# Substitutions in a nanobody against a bacterial hemerythrin-like domain-containing protein

Target sequence: MDVLQLLKAEFRERKSELSALEKPETSDAAKKKILGALNAHLAWESEYLLPELSHIASRGDVLFDKYQQSLSELNTMSRKKGQDDLDLLKAFNSHTFIVEEKILPYMRQKIPTIDREELYHVFADAKQELIATRSASFASH

Starting nanobody, numbered sequentially along the chain: DVQLQASGGGSVQAGGSLRLSCVASQNLSDFLLLGWYRQVPGSQRERVALIYLTIAILAGSVEGRFTISRDNAKNSIYLQMNNLKPEDSAVYYCRARGSGAYWGQGTQVTVSS

This is the structural model for those sequences.
């Protein structure tokens, strides 16, 4: 079990779910669920993936800085009242491209297989906890 | 280069307890992942317990019996092993990972019926 496979599957699922925001027939209830799941996903990245990348990155690492900036932008957008759904989707797709095409290969190069196996368990457990907590909290507001 | 010194192994009767220690040559705050693994000859190393950031995760087979902890002042990681069973017999290894990854030397745990 490799954390890179977990990350790839998670980002694909988030991207697929967020694409429903393009559809005018998507109900308000469905949109709230989608945005709650996005919030949990962003918290998951911020609390677990970002610290991991910070530790394996060299000082002044342009790829790490780009990732951090993209994540920060998404966190700001996801909290903004009146945030346009299509702008959020576009930003998430751009962020996903950075992760899938740049970050995952970087992690494969820097993180030994045994550690990626352990990160799988950590990240999987944390994801389930954050999805349950964040989705329920976001949905009730 | 980081060195990890594991100790505390030994022989014990089933139901007994042991405490494994692993001393690091630098601050534990330099590591995101701190853990204990075990290996029986002919098998792959398996995770017993780890601390990642603030989260502790235990293998299902040892949950409720083992506890992982850290003491930053002593640069030490511990594995408290209670209610030991013969299937817990193995060589136990500590591991620490931050920007680099390091293994301790093994310490043998032998649990007899």
């Amino acid at each position: 079990m490799d954390v890179l496979q977990l990350l790839k599957a998670e980002f694909r699922e988030r991207k697929s779910e967020l694409s429903a925001l393009e559809k005018p027939e998507t109900s308000d209830a469905a949109k709230k669920k989608i945005l709650g799941a996005l919030n949990a996903h962003l918290a998951w990245e911020s609390e677990y993936l970002l610290p991991e990348l910070s530790h394996i990155a060299s000082r002044g690492d342009v790829l790490f800085d780009k990732y951090q900036q993209s994540l920060s932008e998404l966190n700001t957008m996801s909290r903004k009242k009146g945030q346009d759904d299509l702008d959020l989707l576009k930003a998430f797709n751009s962020h996903t491209f950075i992760v899938e095409e740049k970050i995952l290969p970087y992690m494969r190069q820097k993180i030994p297989t045994i550690d990626r196996e352990e990160l799988y368990h950590v990240f999987a457990d944390a994801k389930q906890e954050l999805i349950a907590t964040r989705s329920a909290s976001f949905a009730s507001h | 280069d980081v060195q990890l010194q594991a100790s505390g192994g030994g022989s014990v009767q089933a139901g007994g307890s042991l405490r494994l220690s692993c001393v690091a040559s630098q601050n534990l705050s330099d590591f995101l992942l701190l853990g204990w693994y075990r290996q029986v000859p002919g098998s792959q190393r398996e995770r017993v317990a780890l601390i990642y950031l603030t989260i502790a995760i235990l293998a299902g087979s040892v949950e409720g019996r083992f506890t992982i902890s850290r003491d930053n002042a002593k640069n030490s990681i511990y594995l408290q092993m209670n209610n030991l069973k013969p299937e817990d017999s193995a060589v136990y290894y500590c591991r620490a990972r931050g920007s680099g990854a390091y293994w301790g030397q093994g310490t043998q745990v032998t649990v007899s019926s």

All structures and outcomes described here were computed, and none was measured.

## Round 1: Arg95 to Asn

Arg95, in the nanobody's CDR3 loop, formed a salt bridge with target Asp115. Replacing it with Asn was predicted to impair binding severely. The variant had no reliable pose, probably because a short, neutral amide could not reproduce arginine's reach and charge. The starting design remained the parent sequence.

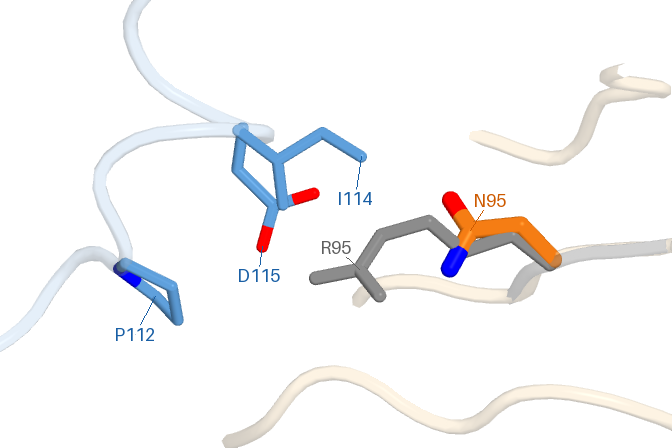
Arg95 to Asn overlaid on the parent pose, with the old side chain gray, the new one orange, and target Pro112, Ile114 and Asp115 blue. Throughout, dashed lines are the polar contacts of just the one model drawn; the discussion ignores those that don't recur across predictions.

## Round 2: Asp30 to Lys, Leu33 to Pro, Leu50 to Lys, Arg97 to His

In CDR1, Asp30 grazed target His55 and Leu33 grazed target Glu118. Leu50 of CDR2 rested against that same glutamate, while Arg97 of CDR3 formed salt bridges with target Glu52 and Asp115. With all four replaced, predicted affinity was far lower.

No dependable pose emerged. Lost charge pairing or a proline-distorted loop could have been responsible, but the effects were not separable.

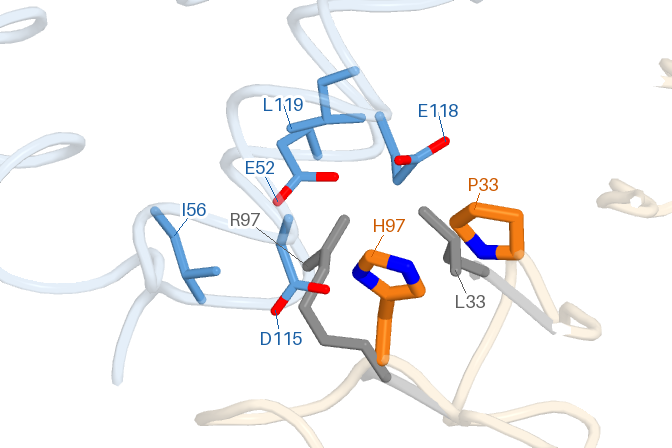
Arg97 to His and Leu33 to Pro overlaid on the parent pose, near target Glu52, Asp115 and Glu118.

## Round 3: Leu53 to Pro

Leu53 of CDR2 lay against target Tyr48 and Pro51. Proline left predicted affinity about the same and was not adopted. It made no consistent contact, and the salt bridge from nanobody Arg97 to target Asp115 was among the losses elsewhere. New interactions, including a hydrogen bond from nanobody Thr54 to target Tyr48, may have compensated.

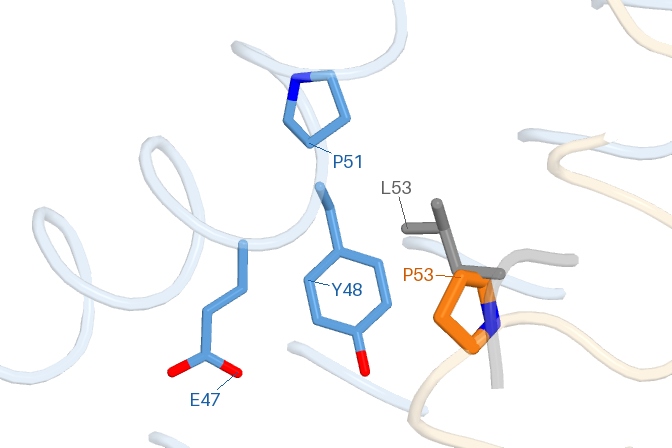
Leu53 to Pro beside target Glu47, Tyr48 and Pro51.

## Round 4: Tyr52 to Arg, Arg95 to His, Arg97 to Tyr, Ala101 to Pro

Tyr52 of CDR2 nestled among target Tyr48, Leu119, Val122 and Phe123 and hydrogen-bonded to target Glu52. In CDR3, both arginines paired with target Asp115, Arg97 also with Glu52, and Ala101 brushed target Pro112 and Asp115. By the model, the combined variant was much less likely to bind.

It could not be placed with confidence. Putting a charge into a hydrophobic patch while removing the CDR3 salt bridges was a plausible cause.

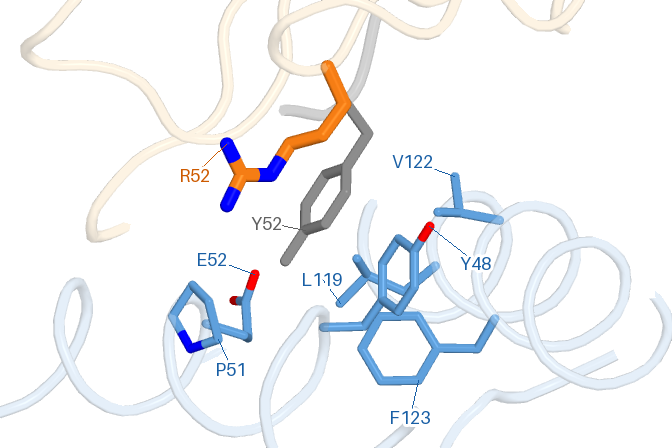
Tyr52 to Arg overlaid on the parent pose, among target Tyr48, Glu52, Leu119, Val122 and Phe123.

## Round 5: Leu53 to Phe, Arg95 to His, Arg97 to Asn, Gly98 to Leu

Nanobody Leu53 contacted target Tyr48 and Pro51, the arginines engaged the acidic patch at target Glu52 and Asp115, and Gly98 skimmed target His55 and Ile56. Together, the substitutions were predicted to impair binding greatly. The resulting pose was uncertain. Losing both positive charges probably contributed, although the bulkier residues at 53 and 98 could also have interfered.

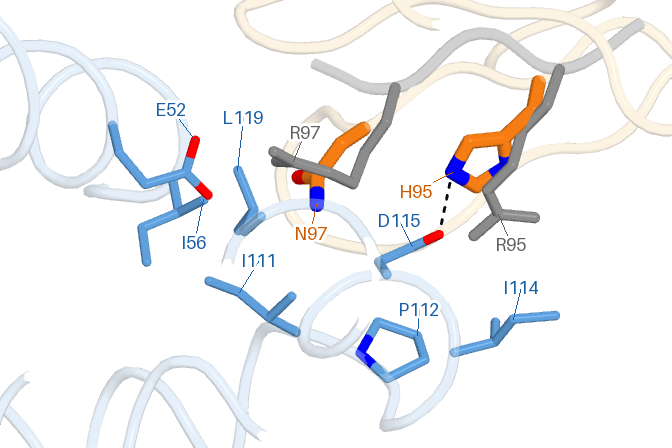
Arg97 to Asn and Arg95 to His near target Glu52, Ile111 and Asp115.

## Round 6: Ile57 to Phe

Ile57 of CDR2 leaned on target Val122. With Phe in its place, predicted affinity was essentially unchanged, and the parent sequence kept Ile. The ring met the same valine, so its extra bulk apparently added little.

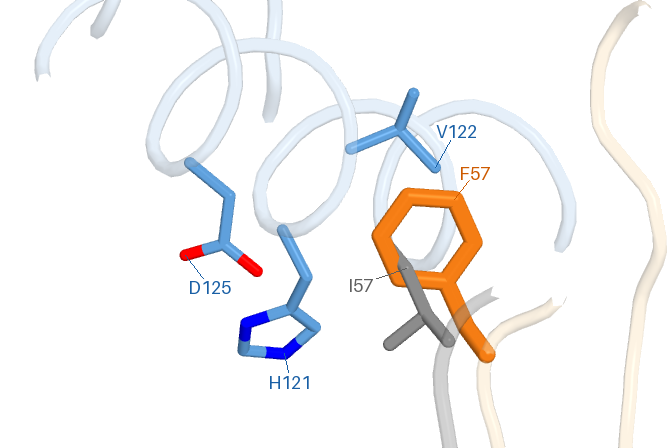
Ile57 to Phe beside target His121, Val122 and Asp125.

## Round 7: Tyr52 to Asp

Aspartate replaced nanobody Tyr52, which had linked target Glu52 with the hydrophobic patch around Leu119. Predicted affinity was lower, and no trustworthy pose was found. A short carboxylate would be expected to cover that patch poorly and repel the nearby glutamate.

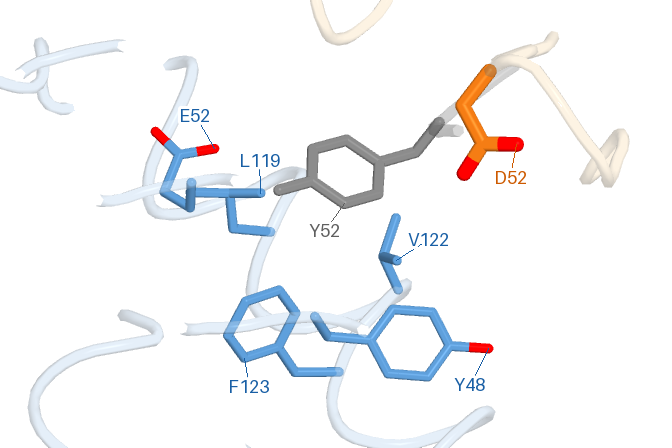
Tyr52 to Asp overlaid on the parent pose, near target Glu52, Leu119 and Val122.

## Round 8: Ile55 to Val

Ile55 of CDR2 sat against target Tyr48. Shortening it to Val was predicted to improve binding, and the variant became the parent sequence. Val55 only grazed that tyrosine, so the contacts did not explain the gain, though the smaller side chain may have eased crowding.

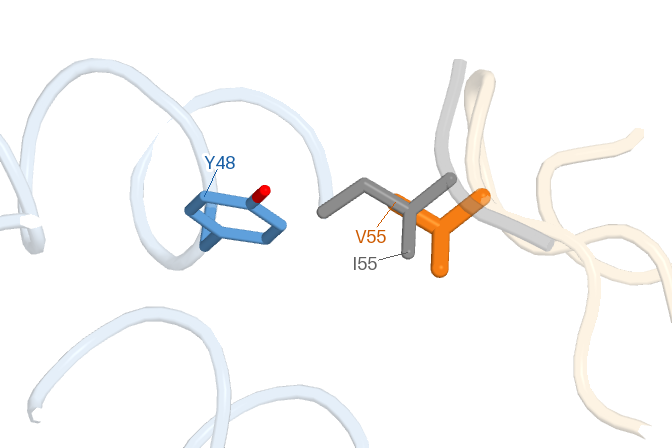
Ile55 to Val beside target Tyr48.

## Round 9: Tyr52 to Leu

In the new parent sequence, Tyr52 hydrogen-bonded to target Glu52 and contacted target Leu119, Val122 and Phe123. Leucine made the nanobody far less likely to bind, by the model. No convincing pose remained. Leucine preserved hydrophobic character, but this background apparently depended on the tyrosine's ring or hydroxyl group.

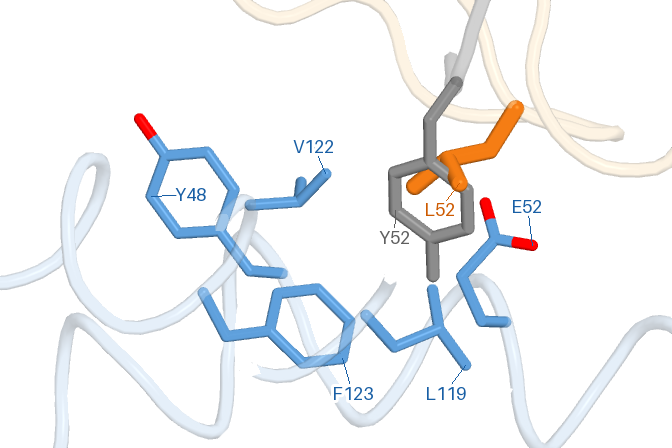
Tyr52 to Leu among target Glu52, Leu119, Val122 and Phe123.

## Round 10: Leu32 to Thr, Tyr52 to Leu, Ala56 to Ile, Ile57 to Leu

Leu32 of CDR1 touched target Pro51, Glu52 and His55. In CDR2, Tyr52 joined target Glu52 to the hydrophobic patch, Ala56 had no regular partner, and Ile57 met target Val122. Predicted affinity was higher with the four substitutions, and all were carried forward.

Thr32 now hydrogen-bonded to target Glu52 while retaining contact with His55, and Leu52 lay against target Glu118, Leu119 and Val122. Ile56 found no lasting contact, and Leu57 stayed on target Val122. Since Leu52 alone had fared badly, Thr32 may have supplied the hydrogen bond that tyrosine once made. No variant isolated this compensation.

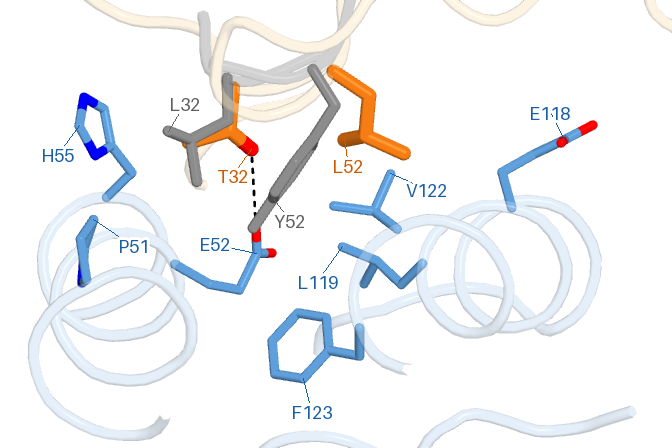
Tyr52 to Leu and Leu32 to Thr with target Glu52, His55, Glu118, Leu119 and Val122.

## Round 11: Arg95 to Asn

Nanobody Arg95 still paired with target Asp115 in the revised parent sequence. Substituting Asn lowered predicted affinity sharply and left the pose unresolved. The changes in CDR1 and CDR2 had apparently not relieved the dependence on this salt bridge.

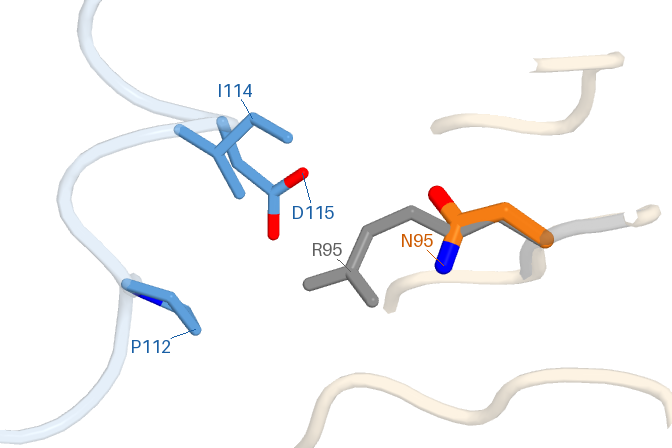
Arg95 to Asn overlaid on the parent pose, near target Pro112, Ile114 and Asp115.

## Round 12: Leu52 to Ala

Nanobody Leu52 covered target Glu118, Leu119 and Val122. Trimming it to Ala was predicted to impair binding markedly. Alanine reached only Val122, and the nanobody shifted, gaining some contacts but separating its Leu33 from target Asp115 and its Tyr37 from target Ile114. A methyl group was probably too small to fill the site.

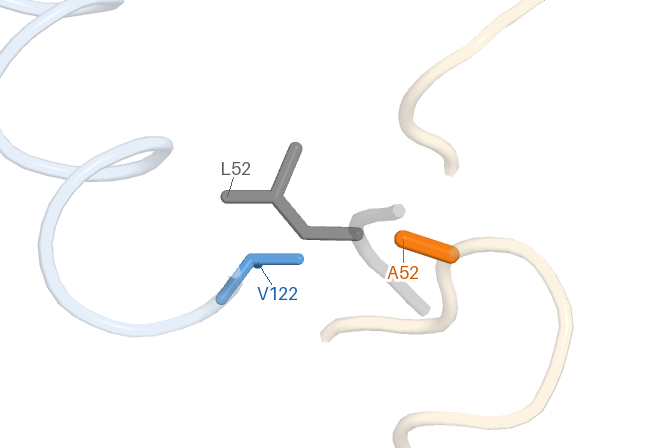
Leu52 to Ala beside target Val122, with the parent overlaid on the variant's pose.

## Round 13: Thr32 to Ser

Nanobody Thr32 hydrogen-bonded to target Glu52 and rested on target His55. The Ser variant was more likely to bind, by the model, and became the parent sequence. Both interactions persisted, leaving the gain without an obvious explanation in the contacts. Removing the methyl group may have let the hydroxyl orient more freely.

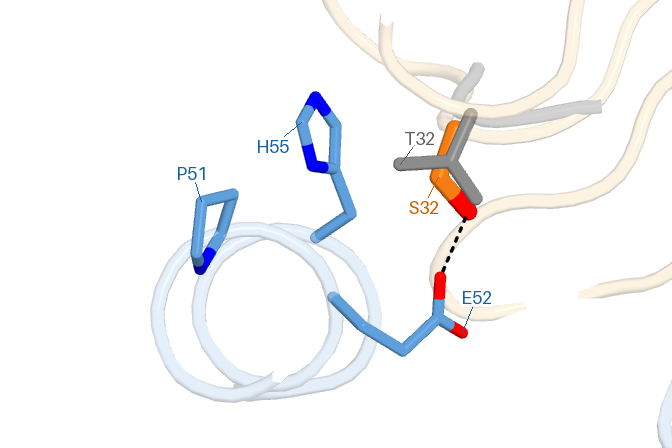
Thr32 to Ser beside target Pro51, Glu52 and His55.

## Round 14: Arg95 to Met

Methionine replaced nanobody Arg95, the salt-bridge partner of target Asp115. Predicted affinity fell steeply, and the variant could not be positioned reliably. Because long, neutral Met fared poorly, as short, neutral Asn had, the charged group was probably what mattered.

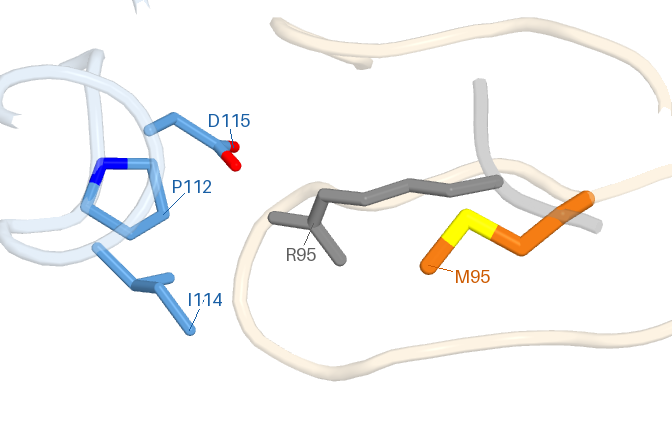
Arg95 to Met near target Pro112, Ile114 and Asp115.

## Round 15: Phe31 to Met, Leu57 to Val, Arg95 to Asn, Ala101 to Arg

Phe31 of CDR1 brushed target His55, Leu57 contacted target Val122, Arg95 paired with target Asp115, and Ala101 grazed target Pro112 and Asp115. This combination was much less likely to bind, by the model.

In a shifted pose, Met31 still brushed target His55, Val57 met target His121 and Val122, and Asn95 had no stable partner. Arg101 formed salt bridges with target Asp115 and Glu118, but nanobody Tyr37 left target Ile114. Relocating the positive charge apparently did not make up for Arg95, although the other substitutions clouded the comparison.

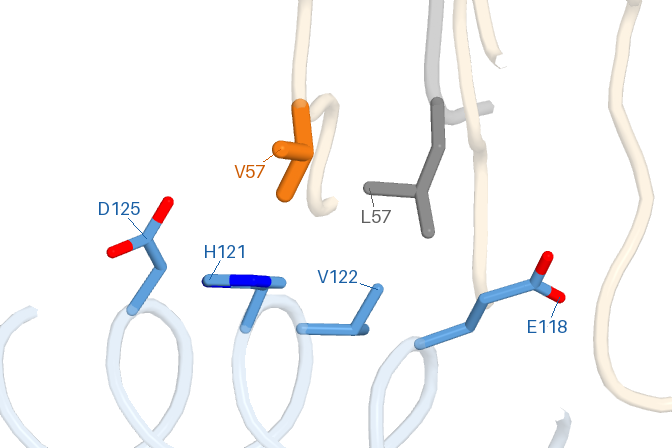
Leu57 to Val near target Glu118, His121, Val122 and Asp125.

## Round 16: Leu57 to Phe

Nanobody Leu57 lay against target Val122. Exchanging it for Phe was predicted to impair binding strongly, so Leu was retained. The ring lost the valine contact and only skimmed target Glu118. Phe had been tolerated in round 6, which suggested that the intervening substitutions had left the site less able to accommodate it.

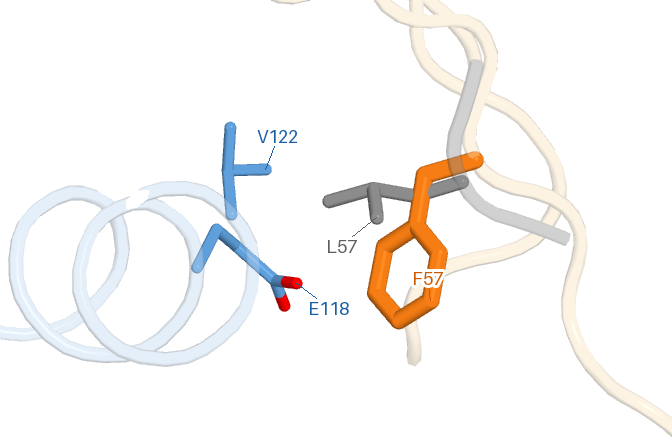
Leu57 to Phe beside target Glu118 and Val122.

## Leu32 to Ser, Tyr52 to Leu, Ile55 to Val, Ala56 to Ile and Ile57 to Leu together

The best design combined the substitutions from rounds 8, 10 and 13. Its interface was modelled with confidence, and its predicted affinity was far higher than that of the starting nanobody.

Final sequence: DVQLQASGGGSVQAGGSLRLSCVASQNLSDFSLLGWYRQVPGSQRERVALILLTVILLAGSVEGRFTISRDNAKNSIYLQMNNLKPEDSAVYYCRARGSGAYWGQGTQVTVSS

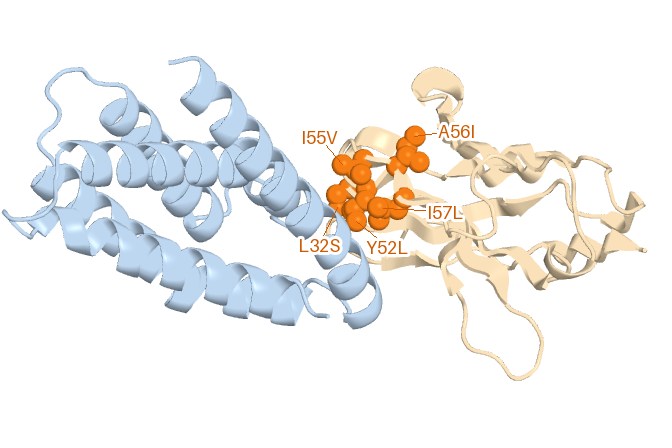
The final complex, with the target pale blue, the nanobody pale orange and the substituted side chains as orange spheres.

The predictions favored positive charge facing the target's acidic residues, most clearly nanobody Arg95 against target Asp115. Arg97 paired with target Glu52 and Asp115, although it was never changed alone. Nanobody Arg47 and Leu50 at target Glu118, and Tyr37 and Trp103 at target Ile114, also supported the modelled interface without being tested individually.

Around target Leu119 and Val122, the favored binder offered aliphatic side chains at 52, 55 and 57, accompanied by a small hydroxyl-bearing residue at 32 for target Glu52. The predictions argued against a neutral residue at 95, a tiny or acidic one at 52, Phe at 57 in the final background, and replacing Tyr52 with Leu in isolation.